# A nanobody against a NarL/FixJ family response regulator

The starting design is a 123-residue nanobody (VHH) that lays its long CDR3 loop across helices and neighbouring loops of its target, a DNA-binding NarL/FixJ family response regulator from Armatimonas. The target sequence may cover only one domain of that protein.

Target sequence: MSTQPNRITTSCPLTPALKNLLETAVLLRTTNNKILADYLCVSEETVKSGFRRIGQQIQTHSRSETLLHALLQGWVVPPFEFRS

Starting design: EVQLLESGGGEVQPGGSLRLSCAASGFTISSYAMSWYRQAPGKQREWVSVITSSGTISYAESVKGRFTISRDNAKNTLYLQMSSLRAEDTAVYYCAKLIFSEYGDYFYWEFYWGQGTLVTVKP

Predicted starting complex, target first:
Amino acid sequence: MSTQPNRITTSCPLTPALKNLLETAVLLRTTNNKILADYLCVSEETVKSGFRRIGQQIQTHSRSETLLHALLQGWVVPPFEFRS
Amino acid sequence: EVQLLESGGGEVQPGGSLRLSCAASGFTISSYAMSWYRQAPGKQREWVSVITSSGTISYAESVKGRFTISRDNAKNTLYLQMSSLRAEDTAVYYCAKLIFSEYGDYFYWEFYWGQGTLVTVKP
């Protein structure tokens, strides 16, 4: 895995393509198919299929639940935006 | 104002134990997912453990069986009990609060971090 300052990474069971989908969703703060597809230069069906595969693999029932799980497990690195 | 204050770091021999504390103010700790992260010099910040608002607990594979996350809701404090410490556990340890919510197809998330507490496991 790449090493980058201020990024949080752990062992992630997802393929690089599926991980990139989640990273993009976190970056853009949305799970909208068209927005993600346009950014990733893929079809909306590829985005839909990607989220379906992730949900099946980690046993989640919504894109929201999937993203929360990925954030909590450190699979995706959130941008640094705020400190207390 | 949300504040997270970590403590309990220090120097320890390999195989030793430490308990880290994270005193929270400005929010009720049991209402949020709370987690520990660590960052070794020159490396990316790494997730260590989480306890969700419902009490579900998970650990990074590298610390399973050696570290225990817990919270004391009456003291509004998160803990990390570390045992069987190794040189690779040397890092600054951070307590974190995660806010997560959604509005339609958009969602909001934010991590609040403490200033960290240094754990050094001597070679």
């Amino acid at each position: 895995m790449s090493t980058q300052p201020n990024r949080i990474t752990t062992s992630c069971p997802l393929t690089p393509a599926l991980k990139n989908l989640l990273e993009t969703a976190v970056l853009l703060r949305t799970t909208n198919n068209k927005i993600l597809a346009d950014y990733l230069c893929v079809s909306e069906e590829t985005v839909k299929s990607g989220f379906r595969r992730i949900g099946q693999q980690i046993q989640t029932h919504s894109r929201s639940e999937t993203l929360l799980h990925a954030l909590l497990q450190g699979w995706v690195v959130p941008p640094f935006e705020f400190r207390s | 104002e949300v504040q997270l204050l970590e403590s309990g770091g220090g120097e320890v021999q390999p195989g030793g134990s430490l308990r880290l504390s994270c005193a929270a103010s400005g929010f009720t700790i049991s209402s949020y997912a709370m987690s520990w992260y660590r960052q070794a010099p020159g490396k990316q910040r790494e997730w260590v453990s989480v306890i969700t608002s419902s009490g579900t607990i998970s650990y990074a594979e590298s610390v399973k069986g050696r570290f225990t996350i817990s919270r004391d809701n009456a003291k509004n404090t998160l803990y990390l009990q570390m045992s069987s410490l190794r040189a690779e556990d040397t890092a600054v340890y951070y307590c974190a609060k995660l806010i997560f919510s959604e509005y339609g197809d958009y969602f909001y998330w934010e991590f609040y971090w403490g200033q960290g507490t240094l754990v050094t496991v001597k070679p």

Residues are numbered sequentially along each chain, without an antibody numbering scheme. All structures and binding effects described here are computed, and nothing has been measured.

The binder's L98 and F100 rest on a helical face formed by the target's S64, L67, L68, L71 and L72. Further along CDR3, D105, Y106 and F107 follow the target loop from R29 to N32, while W109 and F111 reach the target's P78. The framework also takes part, with its W47 against the target's L72 and Q73. Each round makes one substitution in the best design so far and is compared with that design.

## CDR3 and the target's loops

Round 1 makes F107M. The binder's F107 touches the target's A25, V26, R29, T30, T31 and L67, and its backbone forms a hydrogen bond with that of R29. The variant is predicted to bind worse, so phenylalanine stays. No reliable pose emerges, which leaves the reason open, though a flexible methionine may hold this stretch of CDR3 less steadily.

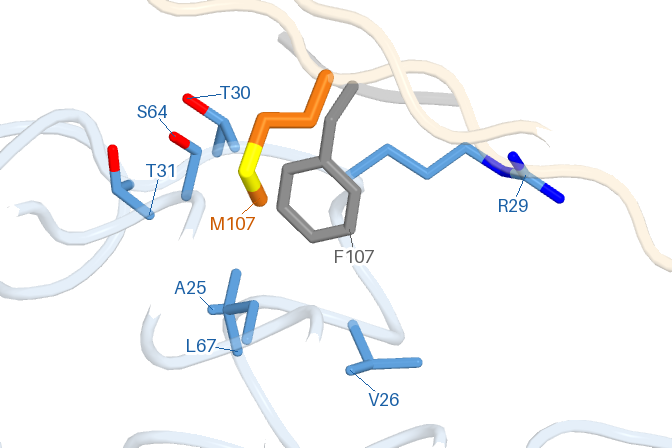
F107M beside the target's V26, R29, T30 and L67, with the old side chain in gray, the new one in orange and target residues in blue. Throughout, dashed lines are the polar contacts of just the one model drawn; the description keeps to bonds found in a majority of the models.

Round 2 tries F111V, where the binder's ring lies against the target's P78. This ranks far lower and is dropped. The complex cannot be modelled with confidence. Proline offers a nonpolar ring to lean on, and valine is plausibly too short to reach it.

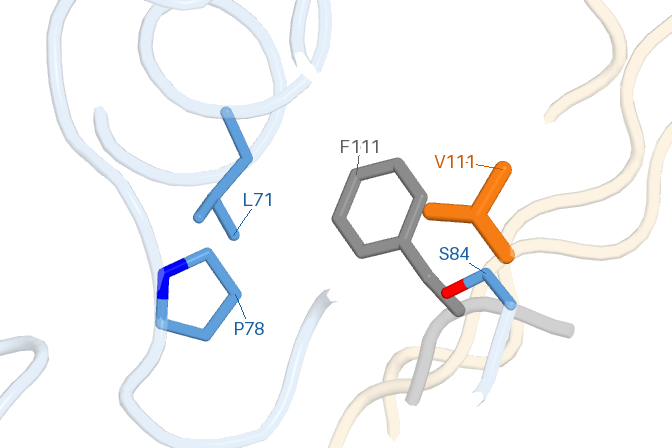
F111V with the target's L71, P78 and S84.

In round 3, E110F replaces a binder glutamate that has no consistent contact with the target. The substitution is expected to hurt, and the starting design remains in place. There is no dependable pose for the variant, and contacts do not explain the result.

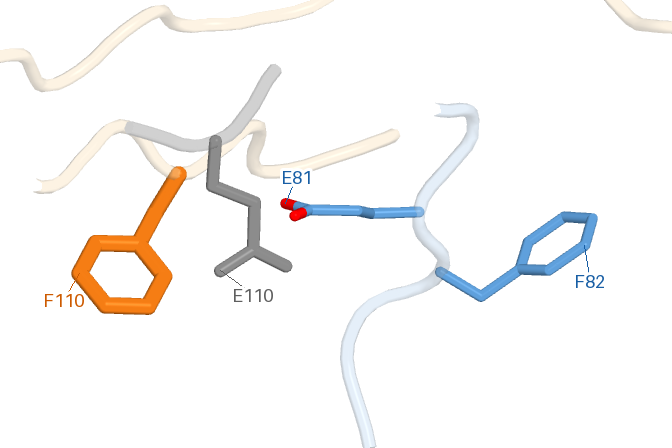
E110F near the target's E81 and F82.

Round 4 makes F107V, exchanging the ring that lies among the target's A25, V26, R29 to T31 and L67 for a small branched side chain. It is predicted to bind better and becomes the best design so far.

V107 keeps the backbone hydrogen bond to the target's R29 and touches R29, T30 and L67. The pose shifts: the binder's W47 now meets G74, its S58 hydrogen-bonds to Q73, and its E102 settles against S64. Meanwhile the binder's Y106 leaves T30 and its W109 leaves L71. Valine branches at its beta carbon and favors an extended backbone, which may suit the pairing with R29 better than phenylalanine or methionine does.

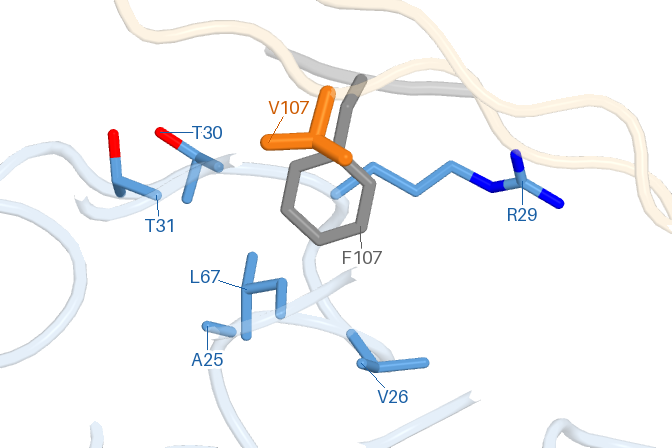
F107V among the target's A25, V26, R29, T30, T31 and L67.

## Around the target's L72 and Q73

With V107 carried forward, round 5 makes S58R in CDR2, at the serine that hydrogen-bonds to the target's Q73. The change is predicted to be highly damaging, and serine is retained. The variant has no trustworthy pose. Arginine can also donate hydrogen bonds, but it is probably too long for a gap that a serine hydroxyl spans.

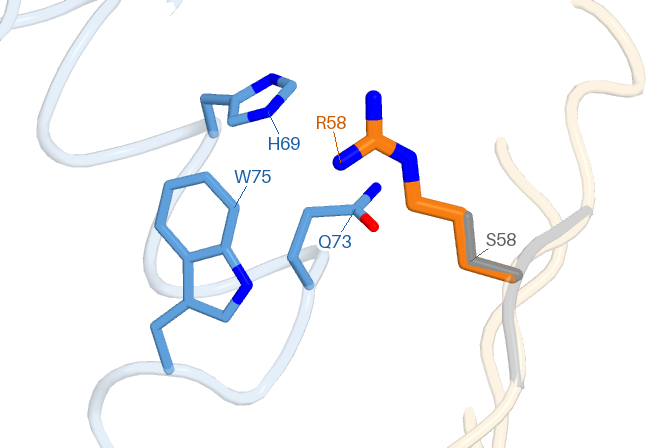
S58R laid onto the earlier design's pose, with the target's H69, Q73 and W75.

Round 6 introduces L98F at the base of CDR3, where leucine rests on the target's L72. The design ranks far lower and is set aside. F98 reaches the target's L68 and L71 as well as L72, but elsewhere the binder's V107 loses T30, its F111 loses L71, and its W109 loses a hydrogen bond to the V26 backbone. The larger ring may wedge the surfaces apart, so that a local gain costs contacts further away.

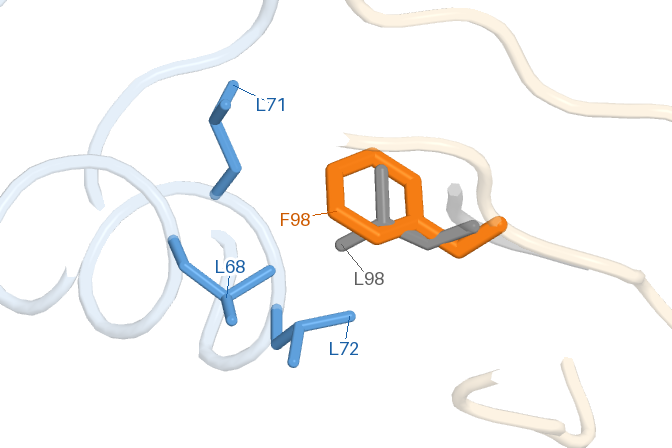
L98F against the target's L68, L71 and L72.

Round 7, L98G, removes that same side chain from its place on the target's L72. Predicted binding is much worse, so L98 stays. No convincing pose is found. Glycine probably leaves a nonpolar patch uncovered and may also loosen the base of the loop.

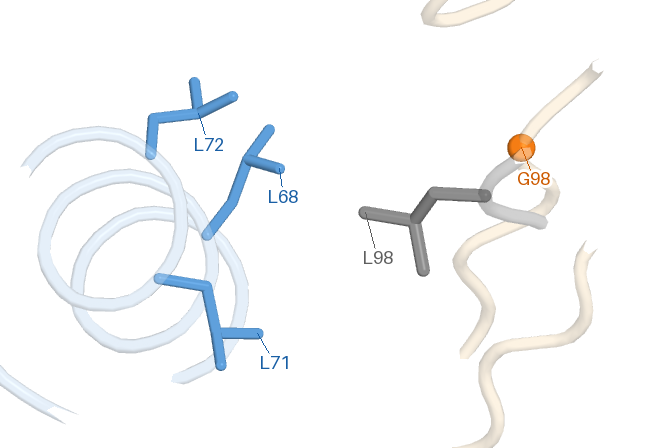
L98G facing the target's L68, L71 and L72.

## The C-terminal side of CDR3

Round 8 tests E110T. In the best design so far, the binder's E110 only grazes the target's R29. Threonine is expected to hurt considerably and is not kept. The variant cannot be placed reliably, and so faint a contact hardly explains the loss. Both replacements at this position remove a negative charge, so attraction to R29 or an effect on loop shape is possible.

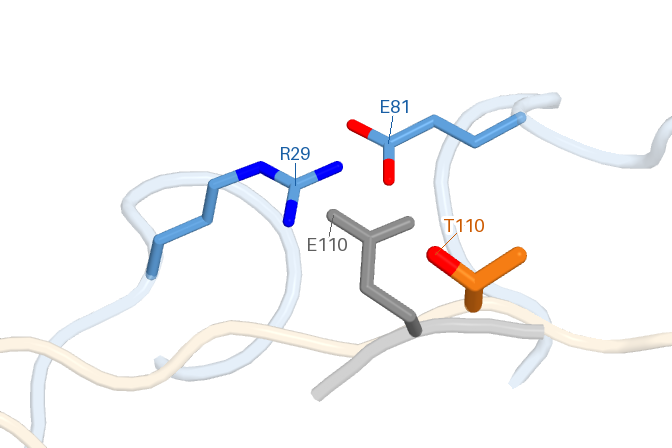
E110T with the target's R29 and E81.

In round 9, Y112H changes a binder tyrosine that just brushes the target's R83. The substitution is predicted to be tolerated, ranking about level, and the design keeps Y112. Histidine makes the same glancing contact, which suggests that this edge of the interface cares little which of the two rings is present.

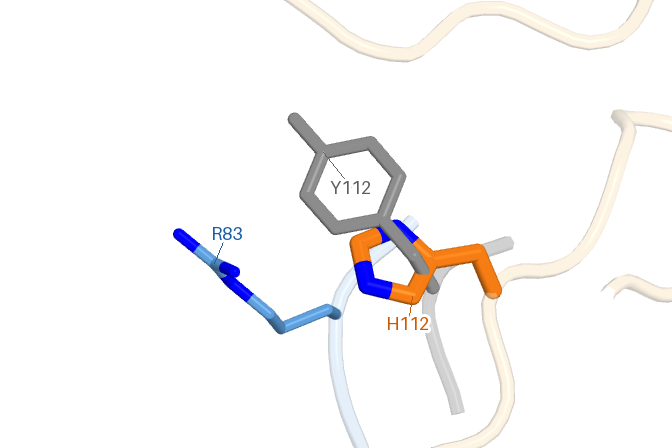
Y112H beside the target's R83.

Round 10 makes F111H, at a phenylalanine that now touches the target's L71 as well as P78. This variant is predicted to bind far worse and is discarded. Its pose is uncertain, but histidine is probably too polar for a leucine and proline surface. The same side chain can thus fare very differently at adjacent positions.

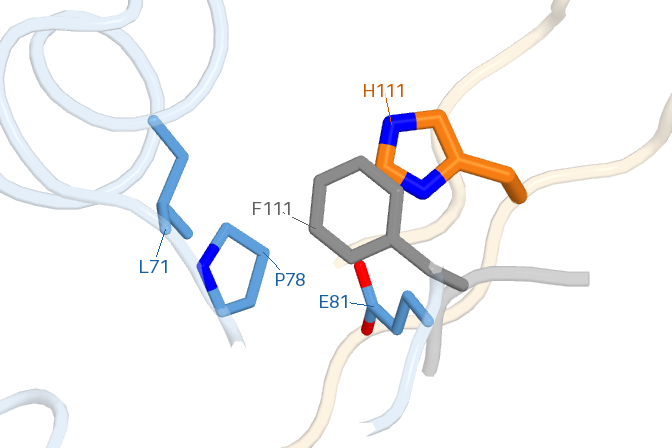
F111H with the target's L71, P78 and E81.

## The N-terminal side of CDR3 and the helical face

Round 11 makes I99V, trimming one carbon from a binder residue with no persistent target contact. The design ranks higher, and V99 joins V107 in the best design so far. Valine has no persistent contact either, so the interface offers no direct explanation. It may help position its neighbours L98 and F100 through packing within the nanobody.

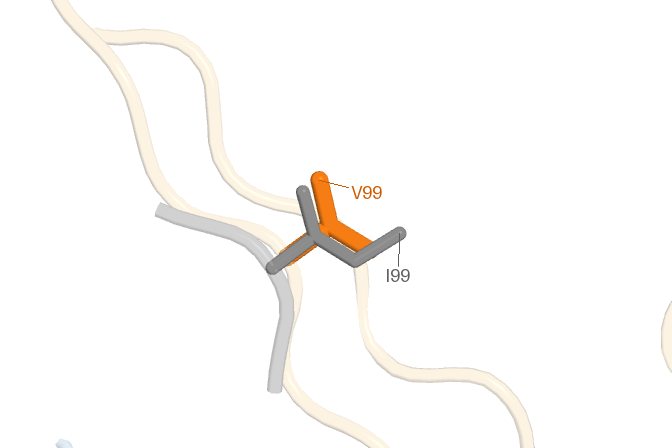
I99V, with no target residue close enough to be drawn.

Round 12 tries F100L. The binder's ring spreads across the target's S64, L67, L68 and L71. Leucine is predicted to be very damaging, and F100 remains. No pose can be assigned with confidence. Since leucine is also hydrophobic, the likely requirement is a broad, flat side chain that spans successive turns of the helix.

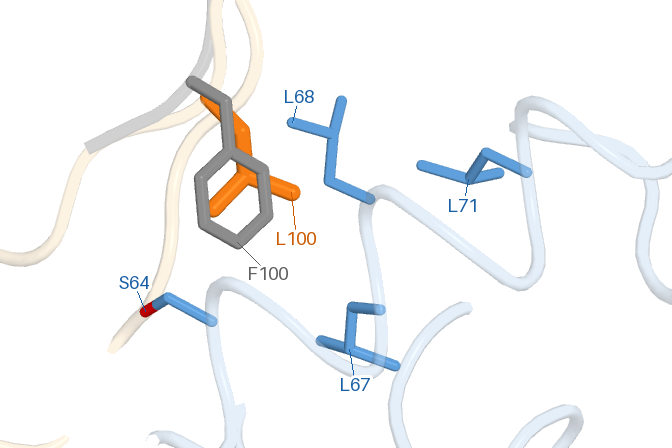
F100L over the target's S64, L67, L68 and L71.

In round 13, L98Q puts an amide where the binder's leucine meets the target's L72. It ranks far lower and is not carried forward. The modelling gives no dependable arrangement. Glutamine is close to leucine in size, but burying its polar tip against a leucine would probably cost hydrogen bonds to water without replacing them.

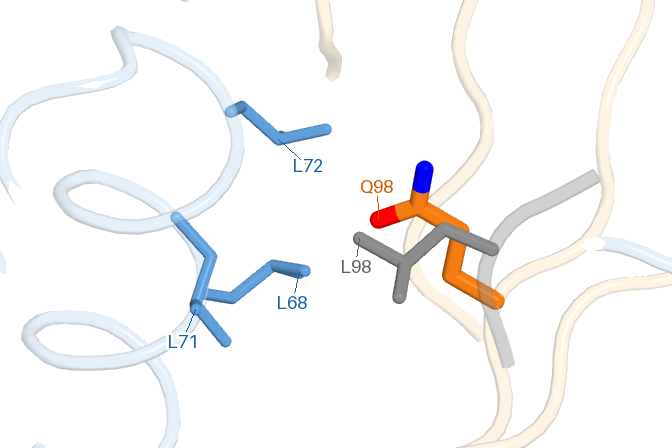
L98Q next to the target's L68, L71 and L72.

Round 14 places L98H at the same contact with the target's L72. The substitution is expected to hurt greatly, so leucine stays. H98 touches the target's L71 instead, and the pose moves. The binder's Y37, V50 and T56 pick up P78, L71 and L72 respectively, while its F100 comes off S64 and L71 and its S58 loses the bond to Q73. Together with phenylalanine, glycine and glutamine, this suggests that position 98 needs both a nonpolar side chain and a close fit in size.

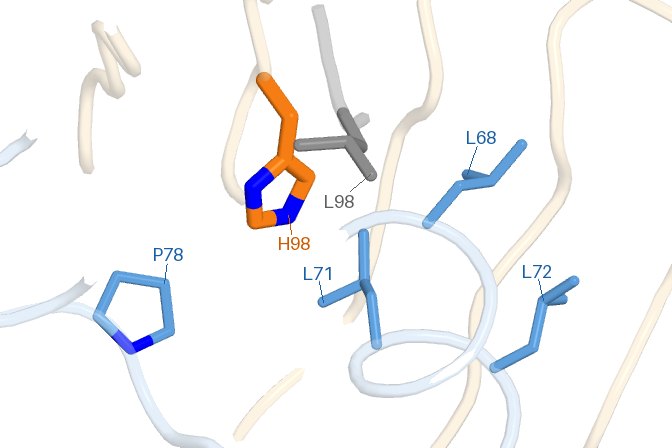
L98H with the target's L68, L71, L72 and P78.

## Loop and helix contacts along CDR3

Round 15 makes V107L. The binder's valine touches the target's R29, T30 and L67 and pairs with the R29 backbone. Leucine is predicted to bind much worse, and valine is retained. L107 preserves all these contacts and adds the target's T31, so lost contacts are not the cause. Of the residues tried here, only valine is beta-branched, which fits the idea that compactness and backbone preference matter more than reach.

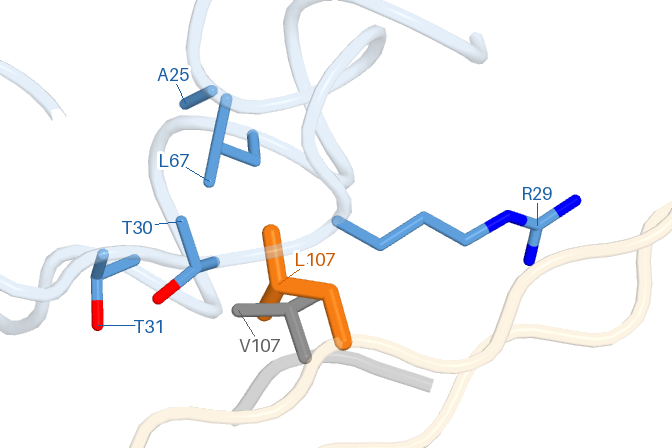
V107L among the target's A25, R29, T30, T31 and L67.

Round 16 tests E102S, at a binder glutamate that both hydrogen-bonds to and leans on the target's S64. The change is predicted to be advantageous, and S102 enters the best design so far alongside V99 and V107. Serine keeps the hydrogen bond without the packing. It may make that bond more cheaply, with no long side chain to immobilize and no charge to draw out of water.

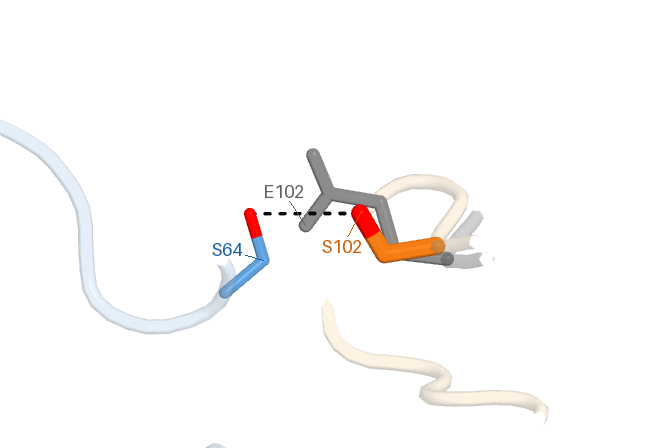
E102S beside the target's S64.

Round 17 applies L98F to this updated design, in which the binder's leucine still sits on the target's L72. It again ranks far lower and is dropped. As before, the ring touches the target's L68, L71 and L72, and the binder's F111 loses L71. The binder's E61 also gains a contact with the target's T10. The repeated loss at F111 suggests that the two rings compete for room around L71.

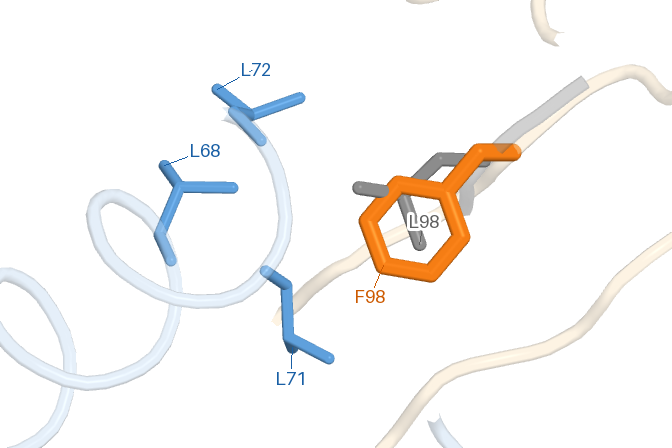
L98F in the updated design, with the target's L68, L71 and L72.

Round 18 makes F111L, where the binder's ring contacts the target's L71 and P78. Predicted binding is essentially unchanged, and the design keeps F111. L111 lies against the target's P78 and F80. The binder's W113 also gains F80, while its W47 loses the hydrogen bond to the L72 backbone. These changes may offset each other. Unlike the shorter valine or the more polar histidine, leucine appears large and nonpolar enough for this site.

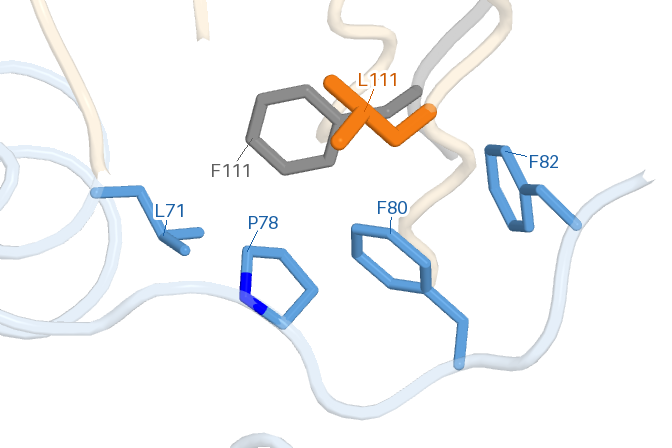
F111L with the target's L71, P78, F80 and F82.

Round 19 tries D105G. The binder's aspartate uses its backbone to hydrogen-bond with the target's T30 and T31, and it also touches and hydrogen-bonds to N32. Glycine is expected to hurt badly, so D105 stays. The backbone bonds survive and the binder's W113 gains the target's F80, but the interaction with N32 disappears. That loss, perhaps together with glycine's flexibility, is the likely cost.

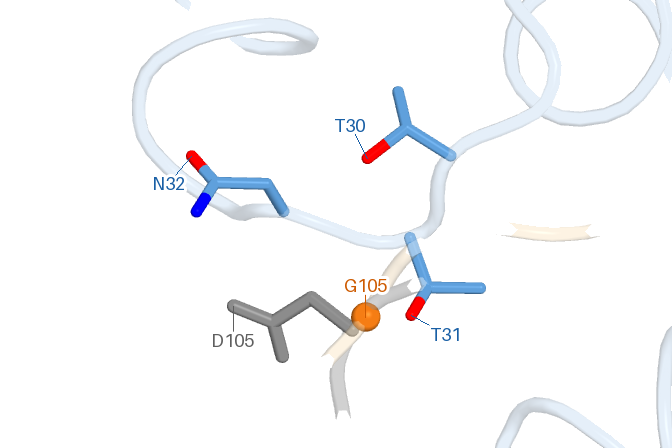
D105G along the target's T30, T31 and N32.

## The whole interface

The best design overall carries I99V, E102S and F107V, each of which ranks higher in its own round. It is predicted to bind far better than the starting design, although its modelled interface carries only moderate confidence.

Final design: EVQLLESGGGEVQPGGSLRLSCAASGFTISSYAMSWYRQAPGKQREWVSVITSSGTISYAESVKGRFTISRDNAKNTLYLQMSSLRAEDTAVYYCAKLVFSSYGDYVYWEFYWGQGTLVTVKP

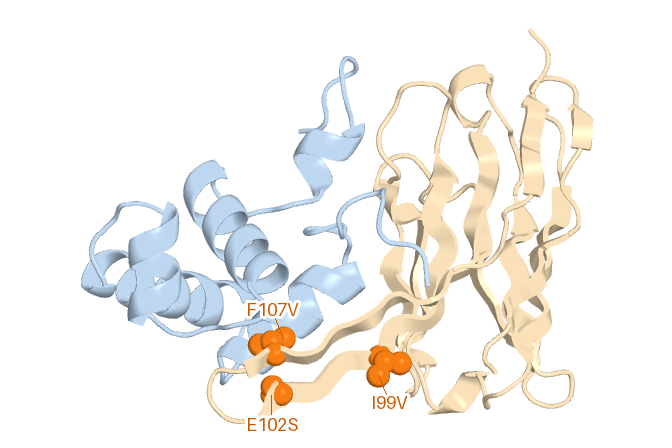
The final complex, with the target in pale blue, the binder in pale orange and the side chains from I99V, E102S and F107V as orange spheres.

On the target's helical face, the predictions favor closely fitted nonpolar side chains. The binder's L98 sits on L72, joined by V50 and T52 from CDR2, and its F100 spans S64, L67, L68 and L71. Binder position 111 calls for a sizeable hydrophobic residue, phenylalanine or leucine, against the target's P78. Small polar residues suit the borders of this face, with the binder's S102 bonding to S64 and its S58 to Q73.

Along the target's R29 to N32 loop, the predictions favor backbone pairing, with a compact valine at binder position 107 and an aspartate at 105 to engage N32. The binder's W109 bridges the target's V26, R29 and P78, its W47 lies along L72 to G74, and its Q39 and R45 meet F80, though no round tests these positions. Valine at binder position 99 and glutamate at 110 are preferred despite little or no target contact.

The changes to avoid, according to these predictions, are added bulk, polarity or glycine at binder position 98, leucine at 100, a short or polar residue at 111, a longer side chain at 107, arginine at 58, glycine at 105, and phenylalanine or threonine at 110. Against this target, they favor a side chain that fits its place over one that simply touches more.